User: How does a binder grip a patch where aromatic and aliphatic side chains lie among charges and exposed backbone? My target is a MerR-like DNA binding protein from Bacillota, and my binder is a nanobody.

Target sequence: MSKHITNYKPEDFAGLLNVSVKTLQRWDRDKILIAKRTPTDRRYYTYDQYLEFKGVTNDSNTKNNSC

Starting nanobody: QVQLVESGGGLVQAGGSLRLSCAVSGRTDIVYNMGWFRQAPGKEREFVAGINLLQDRTYVADSAKGRFTISRDNAKNSVYLQMDSLKPEDTALYYCAAARSPFFGSIPNAAYYDYWGQGTQVTVSS

Predicted structure:
Amino acid sequence: MSKHITNYKPEDFAGLLNVSVKTLQRWDRDKILIAKRTPTDRRYYTYDQYLEFKGVTNDSNTKNNSC
Amino acid sequence: QVQLVESGGGLVQAGGSLRLSCAVSGRTDIVYNMGWFRQAPGKEREFVAGINLLQDRTYVADSAKGRFTISRDNAKNSVYLQMDSLKPEDTALYYCAAARSPFFGSIPNAAYYDYWGQGTQVTVSS
């Protein structure tokens, strides 16, 4: 239910961004959007990465850009 | 590899309109932000307008707000810049650029663009 603490499997995160899993793999490899890794080396993504993708920031008065 | 070809530039009187086109070819499946930049002689290149292709969201520089509109046509692999109410200070070489970065926040920063066109000249006479 809570999207704010949910970690996403690659296929679920791909659906959220409306891209393929292959695109997520390419972005990870090319260091464009780097996947998080479990202790067993499986890729996952976070809600914060989704917010970064959308361009949402917590501090609208800063010049920081989290790219 | 991605190639970008701008067209639609020309000479127009102040108050007039132009529509710039950017045809995108090659590996179009790897670019997610498209932007228009411009550079007048002796000045730094500046951001004009951009679009995130995944979120279908646009961002327009303050100098162009209310006058310029960016859009896309997926069927033609093209991005357009409709420029209305043109002013002499809009005179510049206009570049189309494409980025592998999918982040909306990257749109106004030229450093995040991987591919650039050759530019099309826009000249606005008073």

Advisor: It has to cover the greasy surface without stranding polar groups away from water. At the start, CDR1 meets target Arg26 and Trp27, CDR2 reaches target Val19, Trp27, Phe53 and Lys54, and CDR3 covers a patch including target Asp30, Ile32, Leu33 and Phe53. Numbering is sequential along each chain and follows no antibody scheme. All structures and binding outcomes here are computed, with no measurements behind them.

User: The first round pairs T58L in CDR2 with G105N in CDR3. Thr58 has no lasting target contact, and Gly105 grazes target Gly55 and Asn65. Would predicted binding be weaker or stronger?

Advisor: Stronger, most likely, so this becomes the running best. Leu58 stays off the target, while Asn105 rests against target Gly55. That added packing may help, but the two mutations cannot be credited separately.

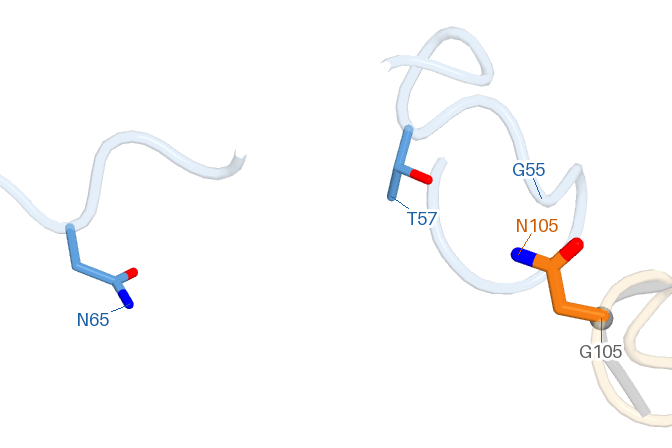
G105N near target Gly55, Thr57 and Asn65, with the old side chain gray, the new one orange and target residues blue. Here and below, any dashes link polar atoms that lie close in one sampled model; the text goes by what most predictions agree on, which may be fewer bonds.

User: Y59M replaces a CDR2 tyrosine with no stable target contact. Before I order it, is it predicted to hurt binding?

Advisor: No, it is predicted to help, and it is carried forward. Met59 also lacks a stable partner, so the contacts don't explain the gain.

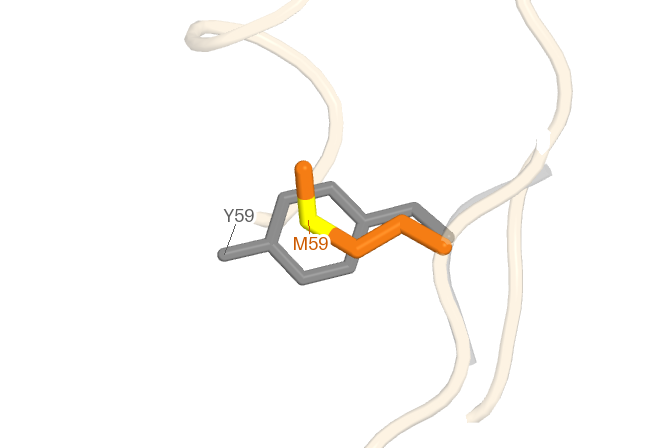
Y59M, with no target residue close enough to draw.

User: In CDR3, Pro102 lies against target Trp27, Ile32 and Phe53, and Phe103 against target Leu33, Glu52 and Phe53. Is P102Y with F103W expected to keep, gain or lose binding?

Advisor: It is likely to lose a great deal, so the pair is dropped. No reliable bound arrangement emerges. Larger rings may crowd this hydrophobic patch, or removing proline may loosen the loop.

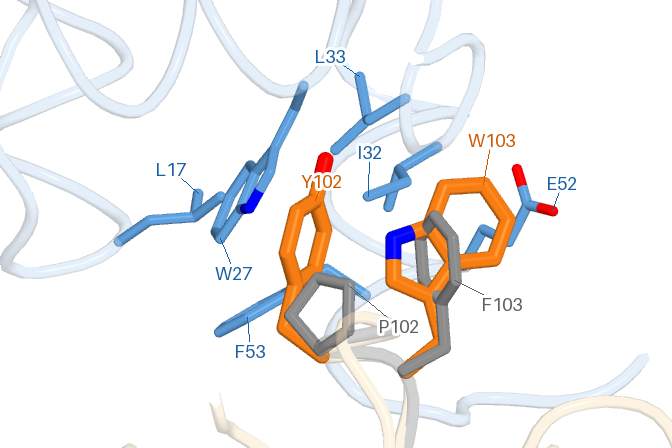
P102Y and F103W laid onto the earlier design's pose, with target Trp27, Ile32, Leu33 and Phe53.

User: Asp29 in CDR1 only brushes target Arg26. Could D29Y boost predicted affinity?

Advisor: No, binding likely stays level, and Asp29 remains. Tyr29 brushes the same arginine, which suggests that neither side chain contributes much in this setting.

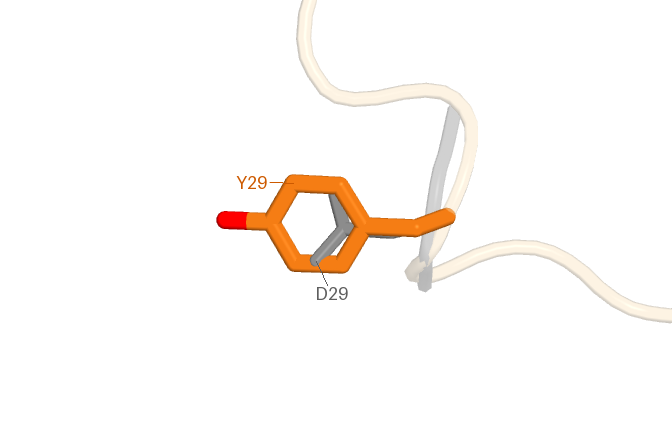
D29Y, with no target residue near enough to show.

User: Gln55 in CDR2 hydrogen-bonds to the backbone of target Phe53 and leans on target Phe53 and Lys54. Should Q55V bind worse than the running best?

Advisor: Yes, far worse by prediction, so Gln55 stays. The variant cannot be placed with confidence. Valine is shorter and has no side-chain amide, so it probably sacrifices both reach and the hydrogen bond.

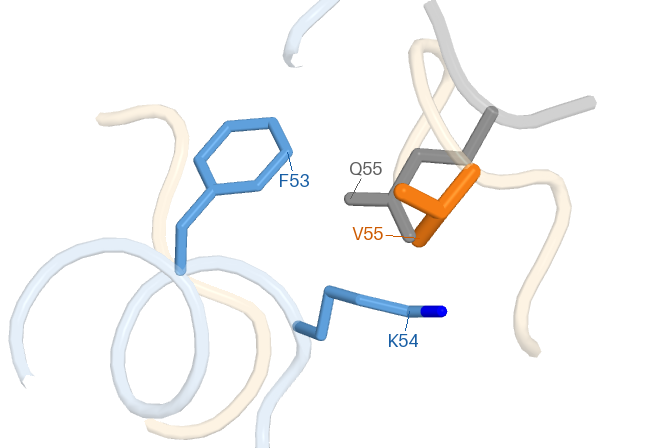
Q55V beside target Phe53 and Lys54.

User: Say we engineer L54I into CDR2, where Leu54 currently touches target Val19 and Phe53. Gain, loss or no real change?

Advisor: No real change is predicted, and Leu54 stays. Ile54 keeps both partners and adds target Trp27, while the binder's Arg100 loses its salt bridge to target Asp30 and its contact with target Ile32. These changes may offset each other.

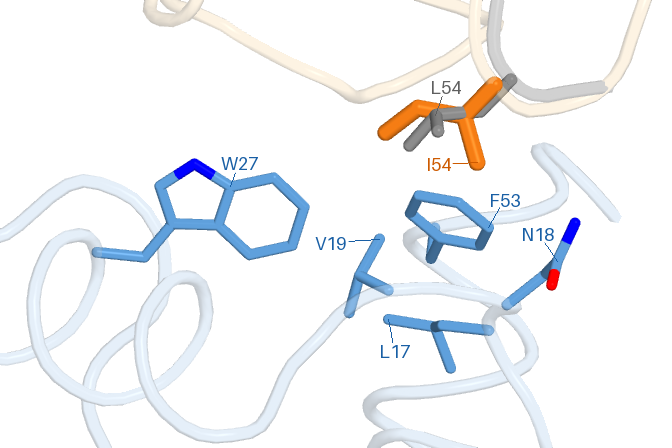
L54I with target Val19, Trp27 and Phe53.

User: This round combines I30V, Y32F, Q55L and F104P. In CDR1, Ile30 skims target Arg26, while Tyr32 hydrogen-bonds to it and touches target Trp27. Gln55 and the backbone of CDR3's Phe104 both bond to the backbone of target Phe53. Would predicted binding be weaker or stronger?

Advisor: Much weaker, most likely, so none is kept. Val30 meets target Arg26, Phe32 meets target Thr23 and Trp27, Leu55 still packs, and Pro104 makes only glancing contact. Hydrogen bonds vanish at binder positions 32, 55, 104 and 105. Their loss is a plausible cause, though no single mutation can be blamed.

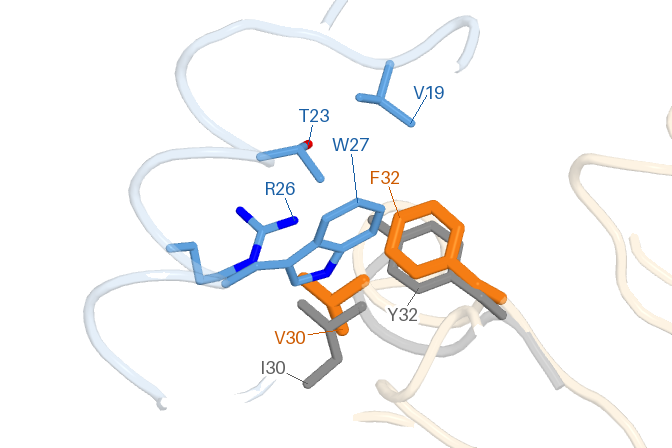
Y32F and I30V with target Thr23, Arg26 and Trp27.

User: Q55V with F104Y changes both residues that bond to the backbone of target Phe53. Before it goes on the order sheet, is it expected to hurt?

Advisor: Yes, predicted binding suffers badly, and the pair is discarded. There is no dependable model of the complex. Q55V is already very damaging alone, so this says little about Tyr104.

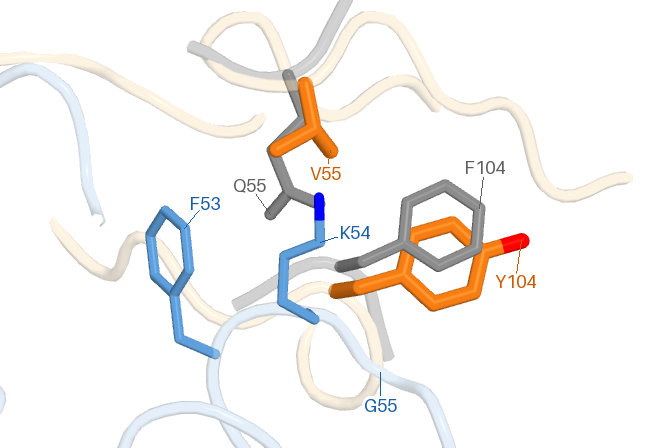
F104Y and Q55V beside target Phe53, Lys54 and Gly55.

User: Consider L58T, R100K, F103L and N105R. Leu58 has no steady partner, and CDR3's Arg100 pairs with target Asp30 and touches target Ile32. Phe103 covers target Leu33, Glu52 and Phe53, while Asn105 now bonds to the backbone of target Gly55. Is binding expected to be kept, gained or lost?

Advisor: Likely lost, by a wide margin, and the running best stands. The variant's placement is uncertain. Three contacting CDR3 residues change shape or charge together, and any of them could be responsible.

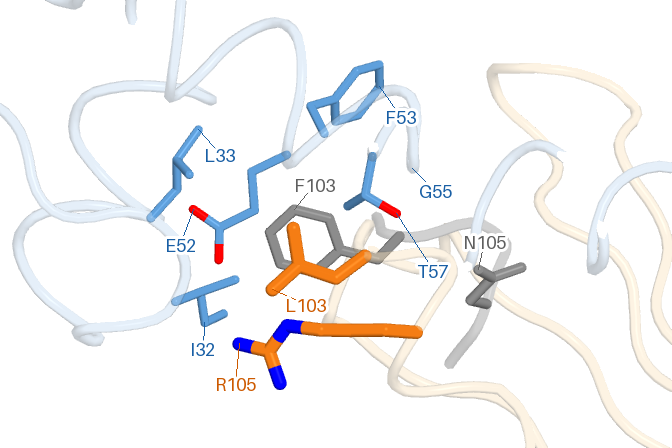
F103L and N105R with target Leu33, Glu52, Phe53 and Gly55.

User: The binder's Ile30 only skims target Arg26. Could I30L strengthen binding?

Advisor: No, predicted binding stays about level, so Ile30 remains. Leu30 settles more fully against that arginine, apparently too small a change to matter alone.

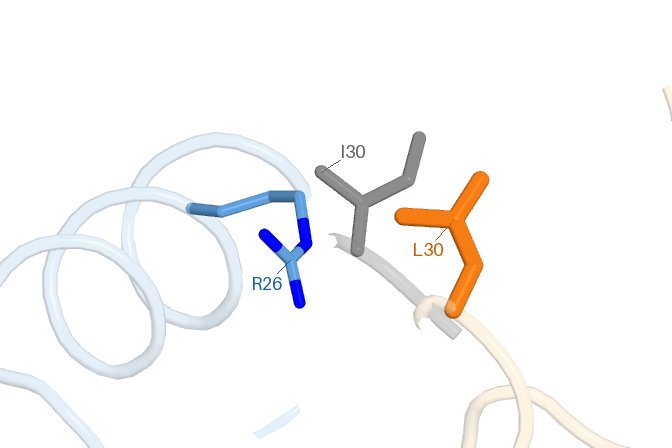
I30L beside target Arg26.

User: We are deciding what to keep. Should Q55L with F104L, again replacing the two residues bonded to the backbone of target Phe53, bind worse than the running best?

Advisor: Yes, it is predicted to be far worse and is set aside. Leu55 still lies against target Phe53 and Lys54, but Leu104 hardly reaches them. Both hydrogen bonds go, and Asn105 releases target Gly55. Greasy contact seems a poor substitute for these polar links.

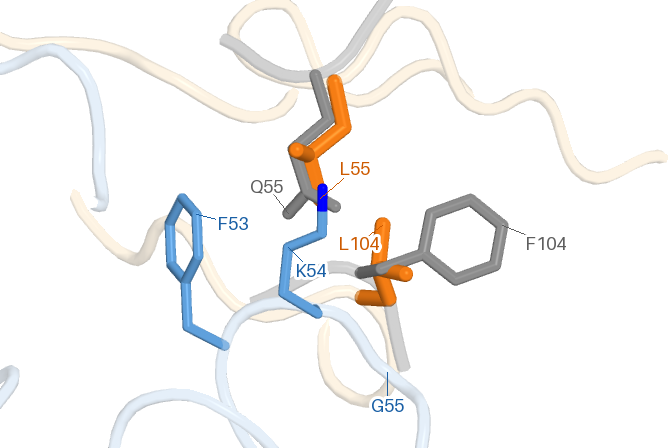
Q55L and F104L with target Phe53, Lys54 and Gly55.

User: Say we introduce F103N and N105E. Phe103 sits against target Leu33, Glu52 and Phe53, and Asn105 bonds to the backbone of target Gly55. Gain, loss or no real change?

Advisor: A large predicted loss, so neither is adopted. No trustworthy bound structure results. Asparagine probably covers the hydrophobic patch poorly, and a charged glutamate side chain cannot donate a hydrogen bond as an amide can. Either mutation could account for the drop.

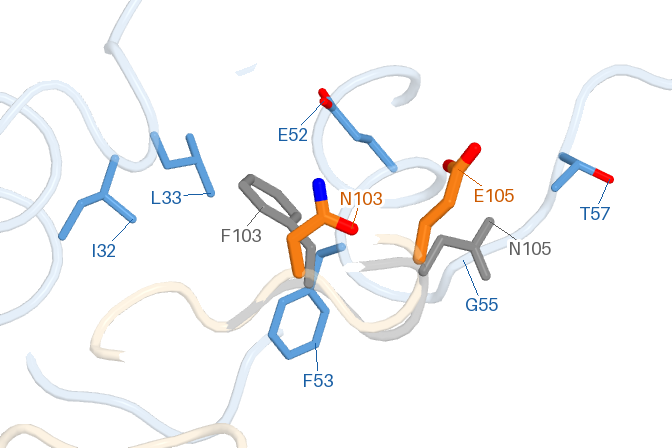
F103N and N105E laid onto the earlier design's pose, with target Leu33, Glu52, Phe53 and Gly55.

User: Take F104L alone, where Phe104 bonds backbone to backbone with target Phe53. Would it bind more weakly than the running best, or more strongly?

Advisor: Far more weakly, by prediction, so Phe104 stays. Leu104 merely grazes the target and loses that bond. The binder's Arg57 and Asn105 also lose their bonds to the backbone of target Lys54 and Gly55, respectively. Leucine has the same backbone groups as phenylalanine, so the ring probably helps hold the loop in position.

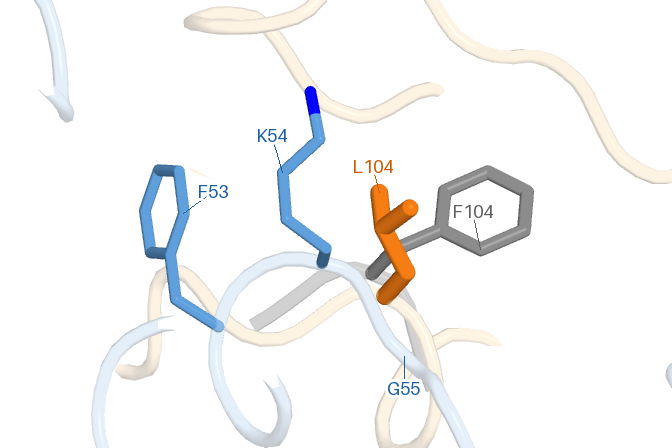
F104L beside target Phe53, Lys54 and Gly55.

User: This round combines D29Y, I30L, Y32G and L54I. Asp29 and Ile30 brush target Arg26, Tyr32 bonds to it and touches target Trp27, and Leu54 meets target Val19 and Phe53. Before I order the set, does it hurt binding?

Advisor: No, it is predicted to help, and all four enter the running best. Tyr29 and Leu30 both press against target Arg26, with Tyr29 adding a hydrogen bond through its backbone. Ile54 lies against target Trp27 and Phe53, Gly32 has no lasting partner, and Arg100 gives up its salt bridge. The three mutations other than Y32G are each about neutral alone. Removing the ring at position 32 may let them settle closer, but Y32G has no separate test.

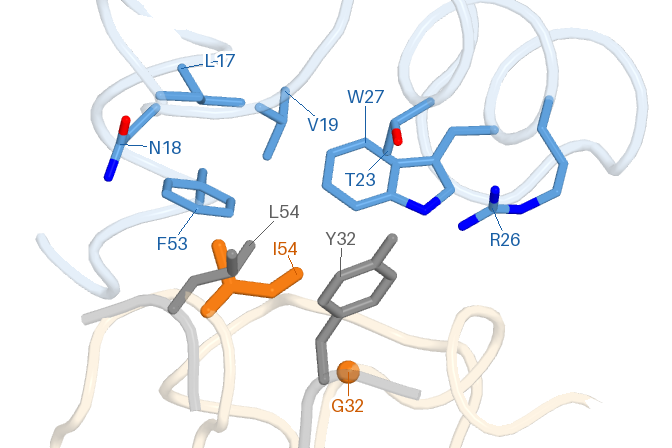
L54I and Y32G with target Val19, Arg26, Trp27 and Phe53.

User: Next come Y29D, Q55N, R100K and N105R. Tyr29 holds target Arg26, Arg100 touches target Ile32, and Gln55 and Asn105 bond to the backbone of target Phe53 and Gly55, respectively. Is this variant expected to keep, gain or lose binding?

Advisor: It is expected to lose heavily, leaving the running best unchanged. Where it would sit is unclear. Asn55 keeps an amide but is one carbon shorter and may not reach, while Arg105 may be too long for its place. With four mutations at once, the cause stays open.

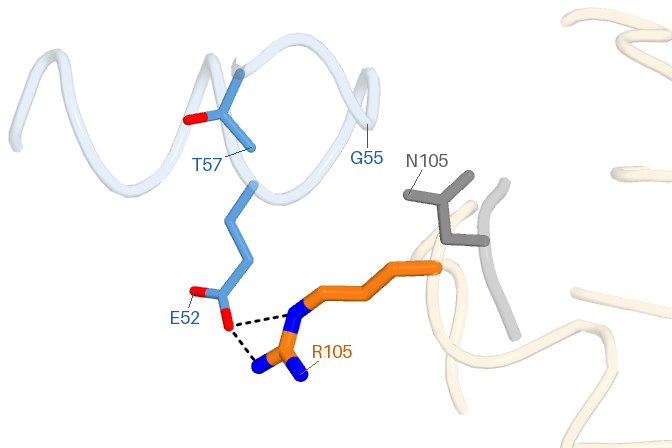
N105R with target Glu52, Gly55 and Thr57.

User: Gln55 and Phe104 still hydrogen-bond to the backbone of target Phe53. Could Q55I with F104D boost affinity?

Advisor: No, predicted binding falls sharply, and both are dropped. The complex cannot be modelled reliably. Isoleucine has no amide to offer, and aspartate puts a small charged group in place of a ring, so both links to the target backbone are probably at risk.

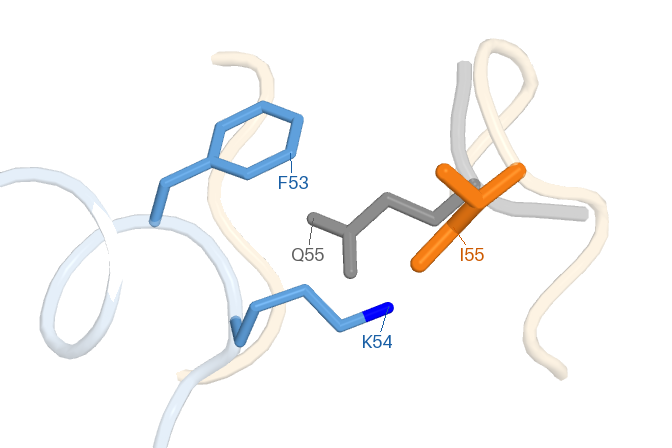
Q55I laid onto the earlier design's pose, with target Phe53 and Lys54.

User: Pro102 nestles among target Trp27, Ile32 and Phe53, and Asn105 bonds to the backbone of target Gly55. Should P102I with N105R bind worse than the running best?

Advisor: Yes, it is predicted to be far worse, so neither is kept. Ile102 retains those three partners and adds target Leu33, while Arg105 touches target Gly55 and Thr57 without the hydrogen bond. The binder shifts, Phe104 loses its backbone bond, and Leu30 leaves target Arg26. The extra packing apparently cannot make up for that displacement, which either mutation might cause.

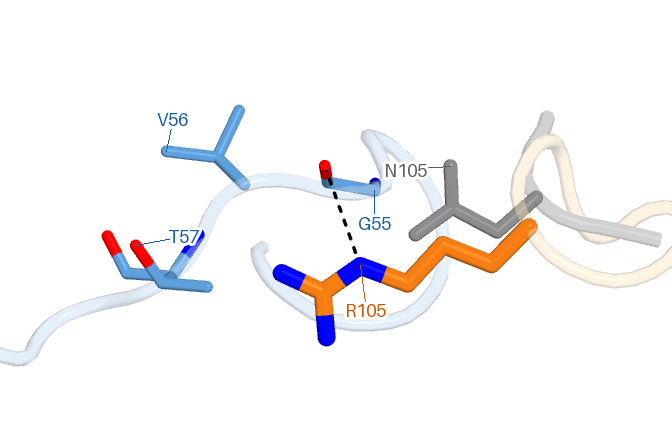
N105R with target Gly55, Val56 and Thr57.

User: Which design is best overall?

Advisor: The one carrying D29Y, I30L, Y32G, L54I, T58L, Y59M and G105N. It is predicted to bind far better than the start, and its interface is modelled with confidence.

Final nanobody: QVQLVESGGGLVQAGGSLRLSCAVSGRTYLVGNMGWFRQAPGKEREFVAGINLIQDRLMVADSAKGRFTISRDNAKNSVYLQMDSLKPEDTALYYCAAARSPFFNSIPNAAYYDYWGQGTQVTVSS

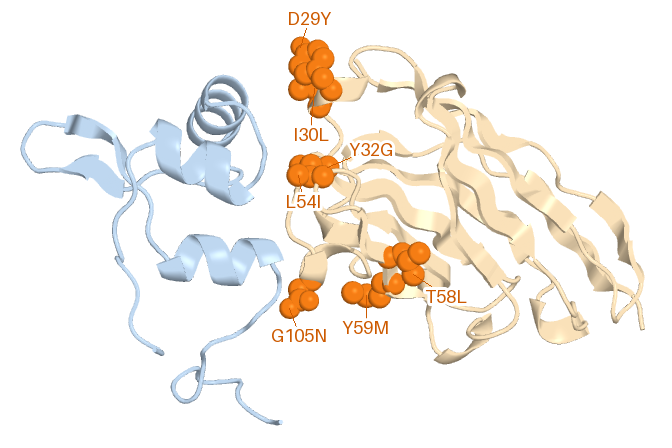
The whole final complex, with the target pale blue, the binder pale orange and side chains that differ from the start as orange spheres.

User: What does this target want from a binder?

Advisor: The predictions favor a snug hydrophobic cover over target Trp27, Ile32, Leu33 and Phe53. On the binder, that means leucine or isoleucine at 54, compact Pro102 and aromatic Phe103. Beside it, they favor hydrogen bonds to the target backbone from Phe53 to Gly55, made by the binder's Gln55, Arg57, Asn105 and the backbone of Phe104, whose ring seems to support the arrangement.

In CDR1, they favor Tyr29 and Leu30 against target Arg26, as a set with Gly32 and CDR2's Ile54. Leu58 and Met59 come with predicted gains that no direct contact of theirs explains. The binder's Arg100 rests on target Ile32, and its salt bridge appears dispensable.

The clearest things to avoid are valine at 55 and leucine at 104, each predicted to be costly alone. Every combination replacing Pro102, Phe103 or Asn105 also fares badly, though the blame there cannot be divided. Overall, the predictions favor adding packing only where the bonds to the target backbone survive.